# Shaping an antibody interface against TrmI

A lone tyrosine on a β-strand distinguishes this site on TrmI, the tRNA (adenine(57)-N(1)/adenine(58)-N(1))-methyltransferase. The site also takes in aliphatic strand residues, helical segments and a loop rich in acidic side chains.

Target sequence: MRRDKPMPNLHFRLMTFSLGFWARFSNPRKILERSGIKKGKTILDYGCGTGIWTIPMAKIVSEEGKVYALDIHPLAIKSVEKKAGKERLSNIETILSGRDTGLEDESIDTVWLYDTFHIIKAKREVLQELNRILKHNGFLLMYDPHMKENKILEITAGLFSLRDRGKILNFRKESDAP

Starting antibody Fv: VH: QVQLQESGPGLVKPSETLSLTCTVSGGSISDRGYYWGWIRQPPGKGLEWIGSIIFGEYPFYNPSLKSRVTISVDTSKNQFSLKMNSMTAADTAVYYCARGDLRDFFESPSEPQGAFDYWGQGTLVTVSS VL: QSALTQPPSVSGAPGQRVAISCTGSSAKSGRRLRVHWYQQLPRTAPKLLIYGNSNRPSGVPDRFSGSQSGTSASLVITGLQPEDEADYFCQSISGSVSSIVFGTGTKVTVL

Structure prediction before any mutation:
Amino acid sequence: MRRDKPMPNLHFRLMTFSLGFWARFSNPRKILERSGIKKGKTILDYGCGTGIWTIPMAKIVSEEGKVYALDIHPLAIKSVEKKAGKERLSNIETILSGRDTGLEDESIDTVWLYDTFHIIKAKREVLQELNRILKHNGFLLMYDPHMKENKILEITAGLFSLRDRGKILNFRKESDAP
Amino acid sequence: QVQLQESGPGLVKPSETLSLTCTVSGGSISDRGYYWGWIRQPPGKGLEWIGSIIFGEYPFYNPSLKSRVTISVDTSKNQFSLKMNSMTAADTAVYYCARGDLRDFFESPSEPQGAFDYWGQGTLVTVSS
Amino acid sequence: QSALTQPPSVSGAPGQRVAISCTGSSAKSGRRLRVHWYQQLPRTAPKLLIYGNSNRPSGVPDRFSGSQSGTSASLVITGLQPEDEADYFCQSISGSVSSIVFGTGTKVTVL
Repeated sequence: MRRDKPMPNLHFRLMTFSLGFWARFSNPRKILERSGIKKGKTILDYGCGTGIWTIPMAKIVSEEGKVYALDIHPLAIKSVEKKAGKERLSNIETILSGRDTGLEDESIDTVWLYDTFHIIKAKREVLQELNRILKHNGFLLMYDPHMKENKILEITAGLFSLRDRGKILNFRKESDAP
Repeated sequence: QVQLQESGPGLVKPSETLSLTCTVSGGSISDRGYYWGWIRQPPGKGLEWIGSIIFGEYPFYNPSLKSRVTISVDTSKNQFSLKMNSMTAADTAVYYCARGDLRDFFESPSEPQGAFDYWGQGTLVTVSS
Repeated sequence: QSALTQPPSVSGAPGQRVAISCTGSSAKSGRRLRVHWYQQLPRTAPKLLIYGNSNRPSGVPDRFSGSQSGTSASLVITGLQPEDEADYFCQSISGSVSSIVFGTGTKVTVL
């Protein structure tokens, strides 16, 4: 069965609480900068949640860049839009969707896939979509504490190759993916 | 089989508020695989999306109408409603309620993502001058 | 531009082929056009005809087909029948919460 549904509101609220707790002890901006997020880039925050990464990411890329914040949950979209308005950020565009991003081929510099991959059921199909939208020299940045690295590498094989191994895995797009 | 039926006044005075209700039968308005929308059509003209409500709680509105539109749900009656303030002659239209598909945004193109698959019959609302 | 542009009308004789374009704003870069198509018979509610550019729901004849290229989508009716005389609307979803947009509509006349 290849069907995913938006998670129940309770599960989303539990996820939001966990991310809020983590954010009190971390510096999201510094993590993003160390991961290679730079001024002028176009970024996809896949599974954006409450916008913990979206907001500092939009500040880093500036008005010369753009952040697409994608989630399947309407609470996530509402949260990001509210925070973007409060921060007066005009370079964020929200996407209420899953696999089909609605983005053009080779239009994205970097995909940020943080603590989301484990909950995606159609993982290979999503990776194919992420491969399609990434520029030739683009990167997939992934962190998932709920999955073993060797399992991640197995699933990404043929679409992405590991370029740099750190706390956040840095993948290069494989050309001409099937 | 899901059916939708609009109800409410057919005539509204200028500057007053329109209230319409859509009654859903043959399915549950609480089904999280779907969302519920209002679309209007001025006589002889095209379709305009007014807004939708997701999970009975999260409305999204056409930006051009957002300041005067409220969509709400009454799950005990299996109904959702449209309230539109400050009506003018330009708001004269047939008003439709419809069910939108939210099932599996991950499975394109095999799913009718965001398509409105069931519509009410429509109700004409005239704004008297 | 928030609206999708369609020709106001097209016509054909029974058995002929007609095509209806649905064109998004070229200023909205970074997004590809994905549309649903609706048929609206006279004095009736719209009915879903094509979804996701090219998929037919059950019960829709195969003489209706859809495609997409760039910022434009197309609905094609082959073997035109008198009962195909209707208004046809495209709809897109661009991924923002305010992204549901209907096309301007096309009246198909069967001669």

Binder residues are marked HC (heavy chain) or LC (light chain), and unmarked residues belong to the target. Numbering runs sequentially along each chain. All structures and binding effects here are computed rather than measured. Each mutant is built from, and compared with, the incumbent, the best design so far.

## 1. HC Glu111 and LC Arg32

The mutant has arginine in place of HC Glu111, a CDR-H3 residue without stable contacts, and lysine in place of LC Arg32 in CDR-L1. The old arginine forms a salt bridge with Asp100 and a backbone hydrogen bond with Gly102, and lies near the like-charged Arg132. Predicted affinity is higher, and this mutant becomes the incumbent.

LC Lys32 keeps the backbone bond but loses the bridge, HC Arg111 finds no steady partner, and HC Glu107 gains a bridge to Arg99. Added positive charge may suit the acidic loop, though neither change is isolated.

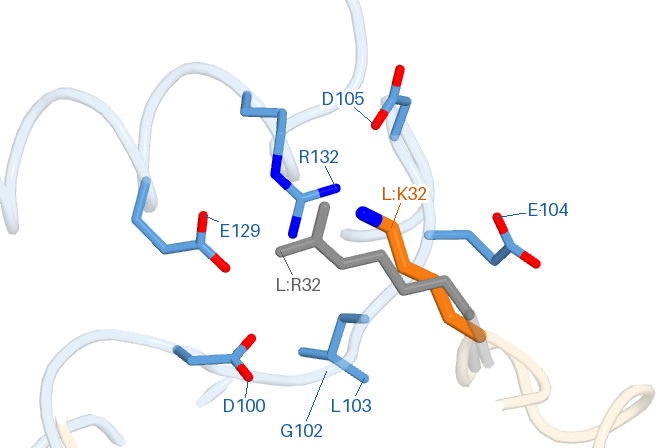
Lysine in place of LC Arg32 near Asp100, Gly102 and Arg132, with the old side chain gray, the new one orange and target residues blue. Throughout, dashed lines are the polar contacts of just the one model drawn; a bond that most other predictions lack is treated as absent in the text.

## 2. HC Glu57, Phe106 and Ser108

Here we put asparagine in place of HC Glu57, tyrosine in place of HC Phe106 and threonine in place of HC Ser108. The phenylalanine rests on Ile72, while the glutamate grazes Asn9 and the serine Asp100. Grafting these changes onto the incumbent greatly loosens its predicted grip.

No reliable pose emerges, so contacts cannot identify the cause.

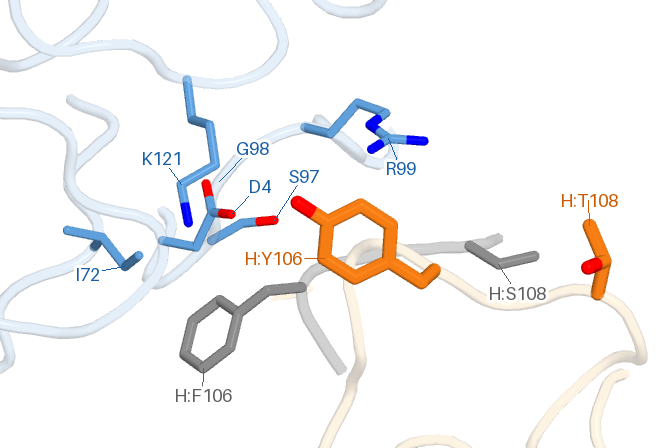
HC Tyr106 and HC Thr108, laid onto the incumbent's pose near Ile72, Gly98 and Arg99.

## 3. HC Pro59

Threonine goes in place of HC Pro59, whose backbone hydrogen-bonds to Lys78 from CDR-H2. The change compromises predicted affinity.

That bond survives and LC Val97 gains contact with Leu96, but CDR-H3 loses its Arg99 bridge and its packing against Asp100. Proline's rigidity may help position this incumbent's loops.

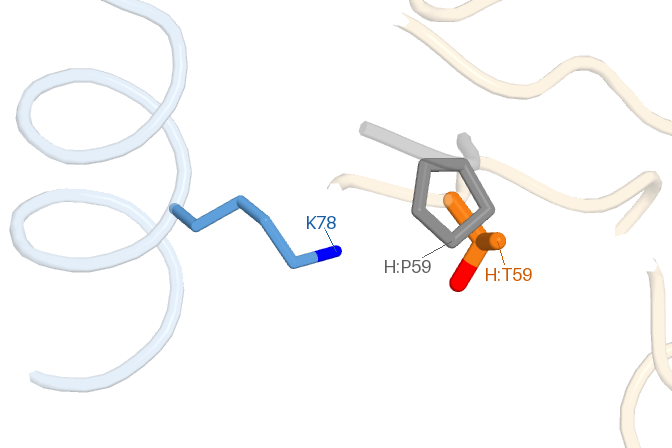
Threonine in place of HC Pro59, beside Lys78.

## 4. LC Ser29 and Gly30

Consider valine in place of LC Ser29 and tyrosine in place of LC Gly30, whose backbones bond to Tyr68 and Glu104 respectively. Carrying both, the binder forms a far weaker modelled interaction.

Its placement becomes uncertain. A large ring or a branched neighbour might disturb these backbone bonds.

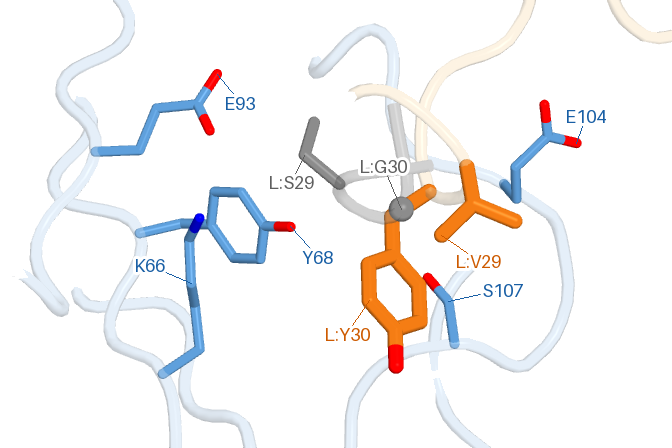
LC Val29 and LC Tyr30 near Tyr68, Glu93 and Glu104.

## 5. HC Tyr58 and LC Arg34

This mutant has histidine in place of HC Tyr58 and lysine in place of LC Arg34. The tyrosine bonds to Asn9 and lies against His73, Pro74 and Leu75, while the arginine pairs with Asp100. Once both are introduced, the binder is expected to be much weaker.

No convincing complex is found. A smaller ring or a shorter cation could each be responsible.

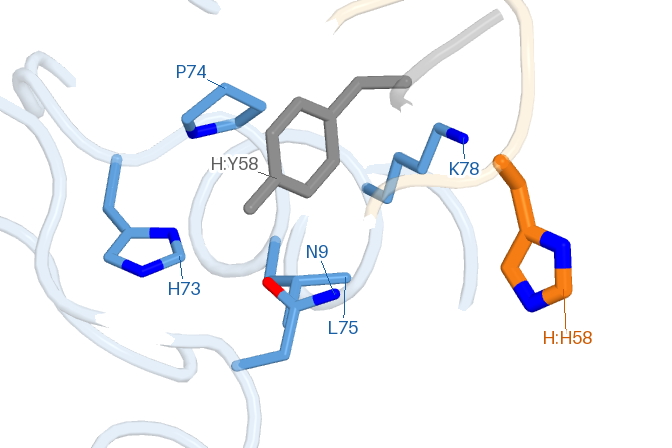
Histidine in place of HC Tyr58, near Asn9, Pro74 and Leu75.

## 6. HC Phe105 and LC Gly95

We try tryptophan in place of HC Phe105, which contacts Leu96 and Ser97, and methionine in place of LC Gly95, which brushes Ile95 and Leu96 from CDR-L3. Binding drops sharply, per the model.

The pose is unresolved. Both changes add bulk beside Leu96, so crowding is plausible.

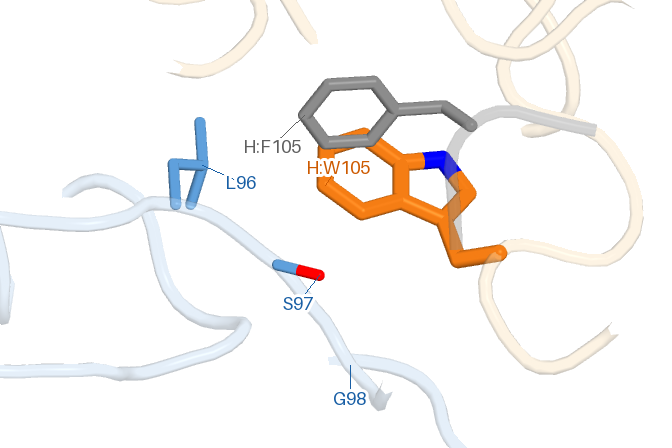
Tryptophan in place of HC Phe105, near Leu96, Ser97 and Gly98.

## 7. HC Phe60 and LC Gly95

Glycine goes in place of HC Phe60, which covers Pro74, Lys78 and Leu96, and alanine in place of LC Gly95, beside Ile95 and Leu96. Computed affinity is far lower than the incumbent's.

Again there is no dependable pose. The loss of aromatic packing may be to blame, or LC position 95 may lack room even for a methyl group.

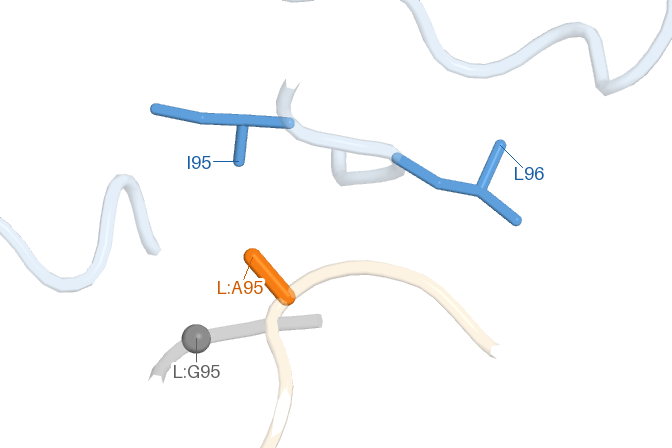
Alanine in place of LC Gly95, laid onto the incumbent's pose beside Ile95 and Leu96.

## 8. HC Phe105 and LC Gly30

Now take tyrosine in place of HC Phe105, on Leu96 and Ser97, and valine in place of LC Gly30, backbone-bonded to Glu104. Grafting these on greatly improves the predicted grip, and both are carried forward.

LC Val30 keeps that bond, adds a backbone bond to Tyr68 and nestles against Tyr68 and Ser107. LC Ser29 gains a bond to Glu93, while HC Tyr105 only skims Leu96 and Asp100. A compact hydrophobic group on the target's tyrosine is the likelier explanation, but the changes are not separated.

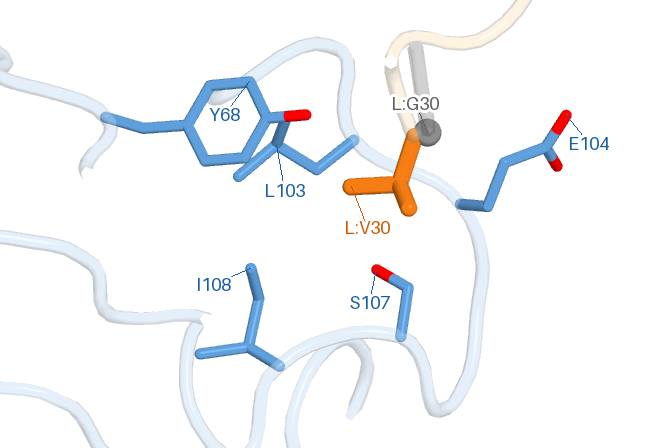
Valine in place of LC Gly30, near Tyr68, Glu104 and Ser107.

## 9. LC Arg31

Histidine goes in place of LC Arg31, which pairs with Glu93 and bonds to the Thr94 backbone. The change compromises modelled affinity.

Histidine bonds to Glu93 and contacts Tyr68, Ile95 and Leu103. However, LC Ser29 loses its Glu93 bond and LC Lys32 its packing on Gly102 and Leu103, suggesting that the ring fits at its neighbours' expense.

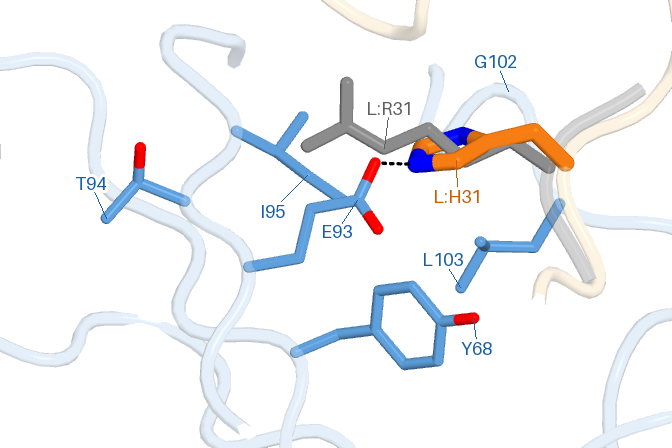
Histidine in place of LC Arg31, among Tyr68, Glu93 and Ile95.

## 10. HC Glu57, LC Val30 and LC Ser98

This mutant has leucine in place of HC Glu57, threonine in place of LC Val30 and methionine in place of LC Ser98. The glutamate bonds to Asn9, the valine sits on Tyr68, and the serine grazes Ile77 and Leu96. Carrying all three, the binder forms a far weaker predicted interaction.

Without a trustworthy pose, a lost hydrogen bond, new polarity beside Tyr68 and extra bulk all remain candidates.

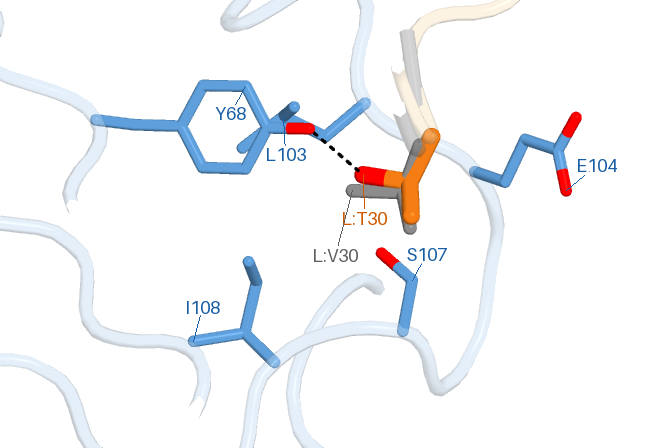
Threonine in place of LC Val30, near Tyr68 and Ser107.

## 11. HC Pro109 and LC Val30

Glycine goes in place of HC Pro109, which leans on Asp100, and proline in place of LC Val30, the partner of Tyr68, Glu104 and Ser107. Once these are introduced, the binder is predicted to be weaker.

HC Gly109 makes no lasting contact. LC Pro30 retains the packing and the Glu104 bond but loses the Tyr68 bond, perhaps because proline lacks a backbone NH. LC Ser29 also releases Glu93.

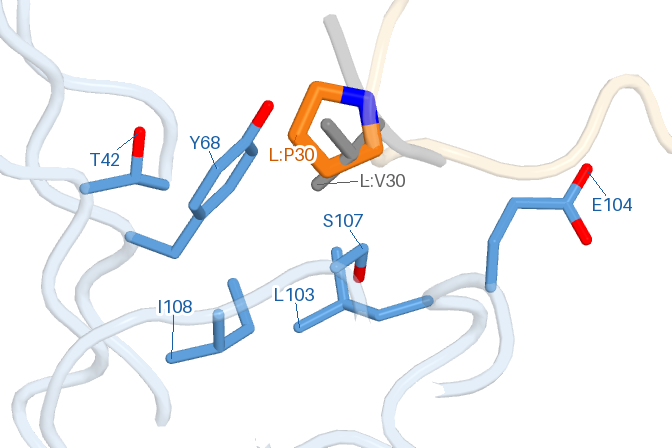
Proline in place of LC Val30, near Tyr68, Glu104 and Ser107.

## 12. LC Arg31

We try isoleucine in place of LC Arg31, the partner of Glu93 and Thr94. Binding rises, per the model, giving a new incumbent.

Isoleucine lies against Tyr68, Glu93 and Ile95 and, unlike histidine, costs its neighbours no contacts. Well-fitted aliphatic packing apparently outweighs the salt bridge, whose charges must pay to shed water.

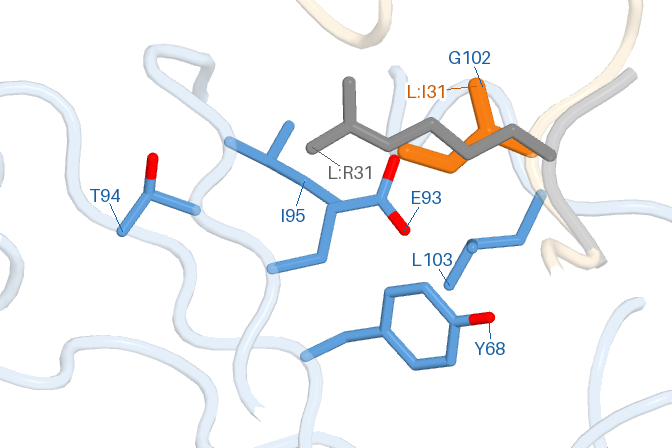
Isoleucine in place of LC Arg31, among Tyr68, Glu93 and Ile95.

## 13. HC Tyr58, Ser108 and Pro109

Consider phenylalanine in place of HC Tyr58, threonine in place of HC Ser108 and glycine in place of HC Pro109. The tyrosine bonds to Asn9 and covers His73 through Leu75, while the others lightly touch Arg99 and Asp100. Predicted affinity is higher, and all three changes are kept.

HC Phe58 loses the hydrogen bond but contacts Asn9, Pro74, Leu75 and Lys78. The backbone of HC Thr108 bonds to Arg99, and that of HC Gly109 to Gly98 and Arg99. HC Tyr105 now reaches Pro6 and Ile72 as HC Phe106 leaves Ile72. CDR-H3 seems to settle differently, though no single change earns the credit, and the same glycine finds no partner in mutant 11.

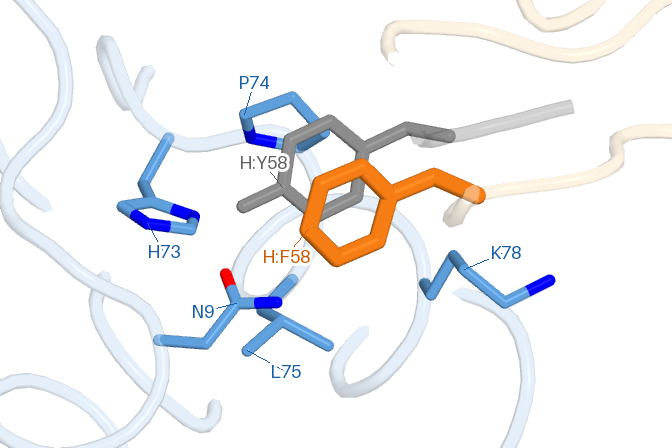
Phenylalanine in place of HC Tyr58, near Asn9, Pro74, Leu75 and Lys78.

## 14. HC Pro59 and Glu107

Threonine goes in place of HC Pro59, backbone-bonded to Lys78, and tyrosine in place of HC Glu107, which now just brushes Lys5. Grafting them on leaves the predicted grip about the same, and the incumbent stays.

The Lys78 bond persists and the tyrosine finds no stable partner. Threonine's cost in mutant 3 may depend on context, or be offset here.

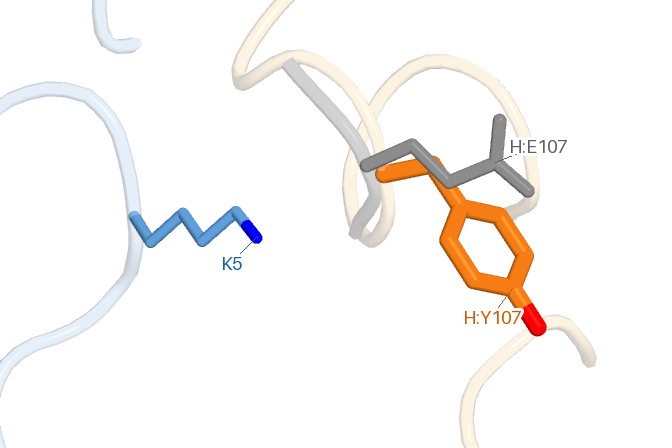
Tyrosine in place of HC Glu107, with Lys5.

## 15. HC Phe60 and LC Ser98

Here we have asparagine in place of HC Phe60, now on Ile77 and Lys78, and glutamate in place of LC Ser98, which bonds to Glu81. The pair severely compromises predicted affinity.

Asparagine bonds to Lys78 but gives up the ring's packing, and glutamate brings its negative charge close to Glu81. Lost burial and repulsion probably both contribute.

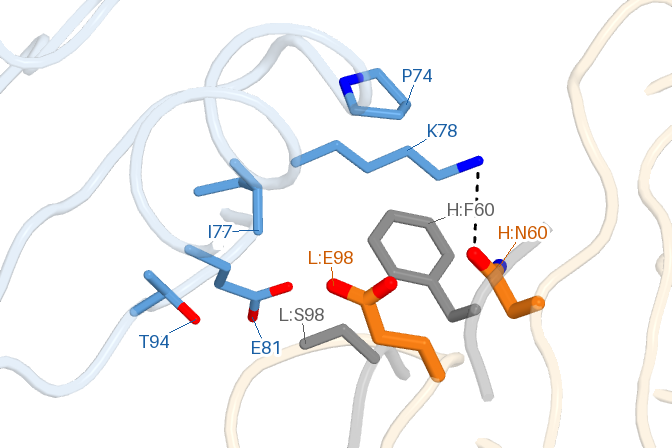
HC Asn60 and LC Glu98 near Ile77, Lys78 and Glu81.

## 16. LC Lys32 and Gly95

Methionine goes in place of LC Lys32 and glutamate in place of LC Gly95, whose backbones pair with those of Gly102 and Leu96 respectively. Carrying both, the binder forms a far weaker computed interaction.

No clear pose results. Every mutant replacing LC Gly95 fares badly, suggesting a tight space, although each carries another change.

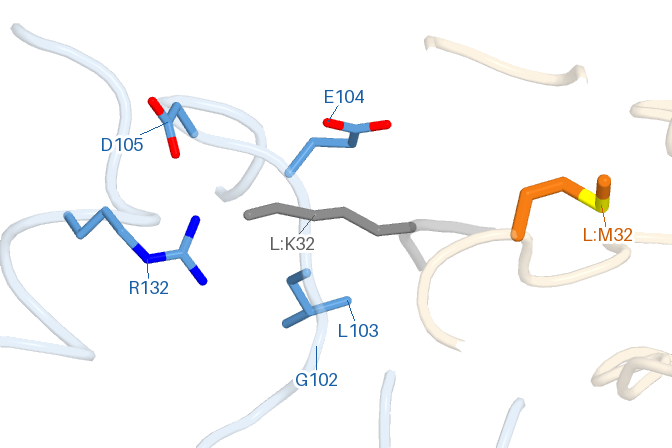
Methionine in place of LC Lys32, laid onto the incumbent's pose near Gly102, Glu104 and Arg132.

## 17. HC Ile54 and Ser110

Take proline in place of HC Ile54, which grazes Pro74, and arginine in place of HC Ser110, which skims Ser97, Arg99 and Asp100. Once these are introduced, the binder is expected to be much weaker.

Proline makes no steady contact and arginine only brushes Ser97. HC Phe60 leaves Ile77 and HC Arg111 loses a backbone bond to Asp100, so both loops may be distorted.

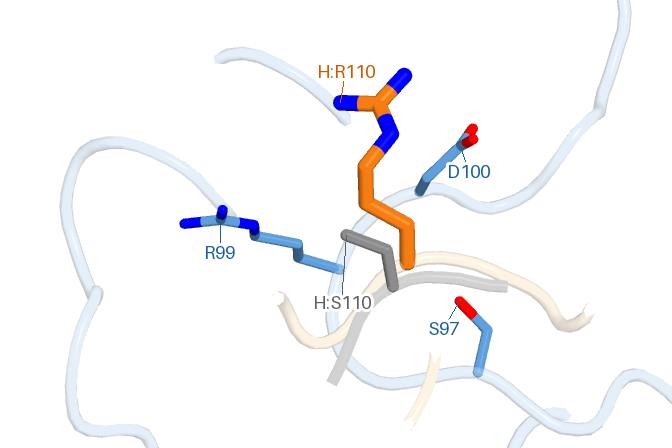
Arginine in place of HC Ser110, near Ser97, Arg99 and Asp100.

## What TrmI asks of a binder

Mutant 13 is the best design overall, with a confidently modelled interface and far stronger predicted binding than the start.

Final sequence: VH: QVQLQESGPGLVKPSETLSLTCTVSGGSISDRGYYWGWIRQPPGKGLEWIGSIIFGEFPFYNPSLKSRVTISVDTSKNQFSLKMNSMTAADTAVYYCARGDLRDYFETGSRPQGAFDYWGQGTLVTVSS VL: QSALTQPPSVSGAPGQRVAISCTGSSAKSVIKLRVHWYQQLPRTAPKLLIYGNSNRPSGVPDRFSGSQSGTSASLVITGLQPEDEADYFCQSISGSVSSIVFGTGTKVTVL

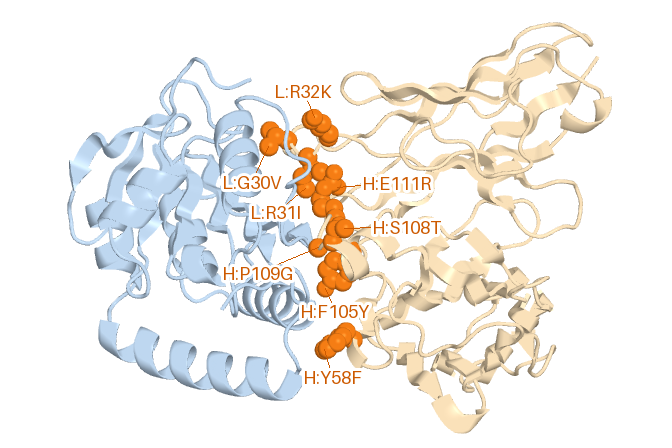
The final complex, with the target pale blue, the binder pale orange and side chains that differ from the start as orange spheres.

The predictions favor compact aliphatic side chains around Tyr68: valine at LC position 30 and isoleucine at LC position 31, the latter being the only gain isolated by a single change. They also favor phenyl rings at HC positions 58 and 60 against the helix from Pro74 to Lys78, with HC Tyr105 reaching Pro6 and Ile72.

Backbone hydrogen bonds carry much of the rest, from LC Gly95, LC Lys32, HC Thr108 and HC Gly109 to the stretch between Leu96 and Gly102. In the final model, HC Arg111 pairs with Asp100, HC Glu57 bonds to Asn9 and LC Ser98 bonds to Glu81.

Mostly on the evidence of combined changes, the predictions disfavor replacing LC Gly95, removing the HC Phe60 ring, placing an acid beside Glu81, and putting rings at LC positions 30 or 31.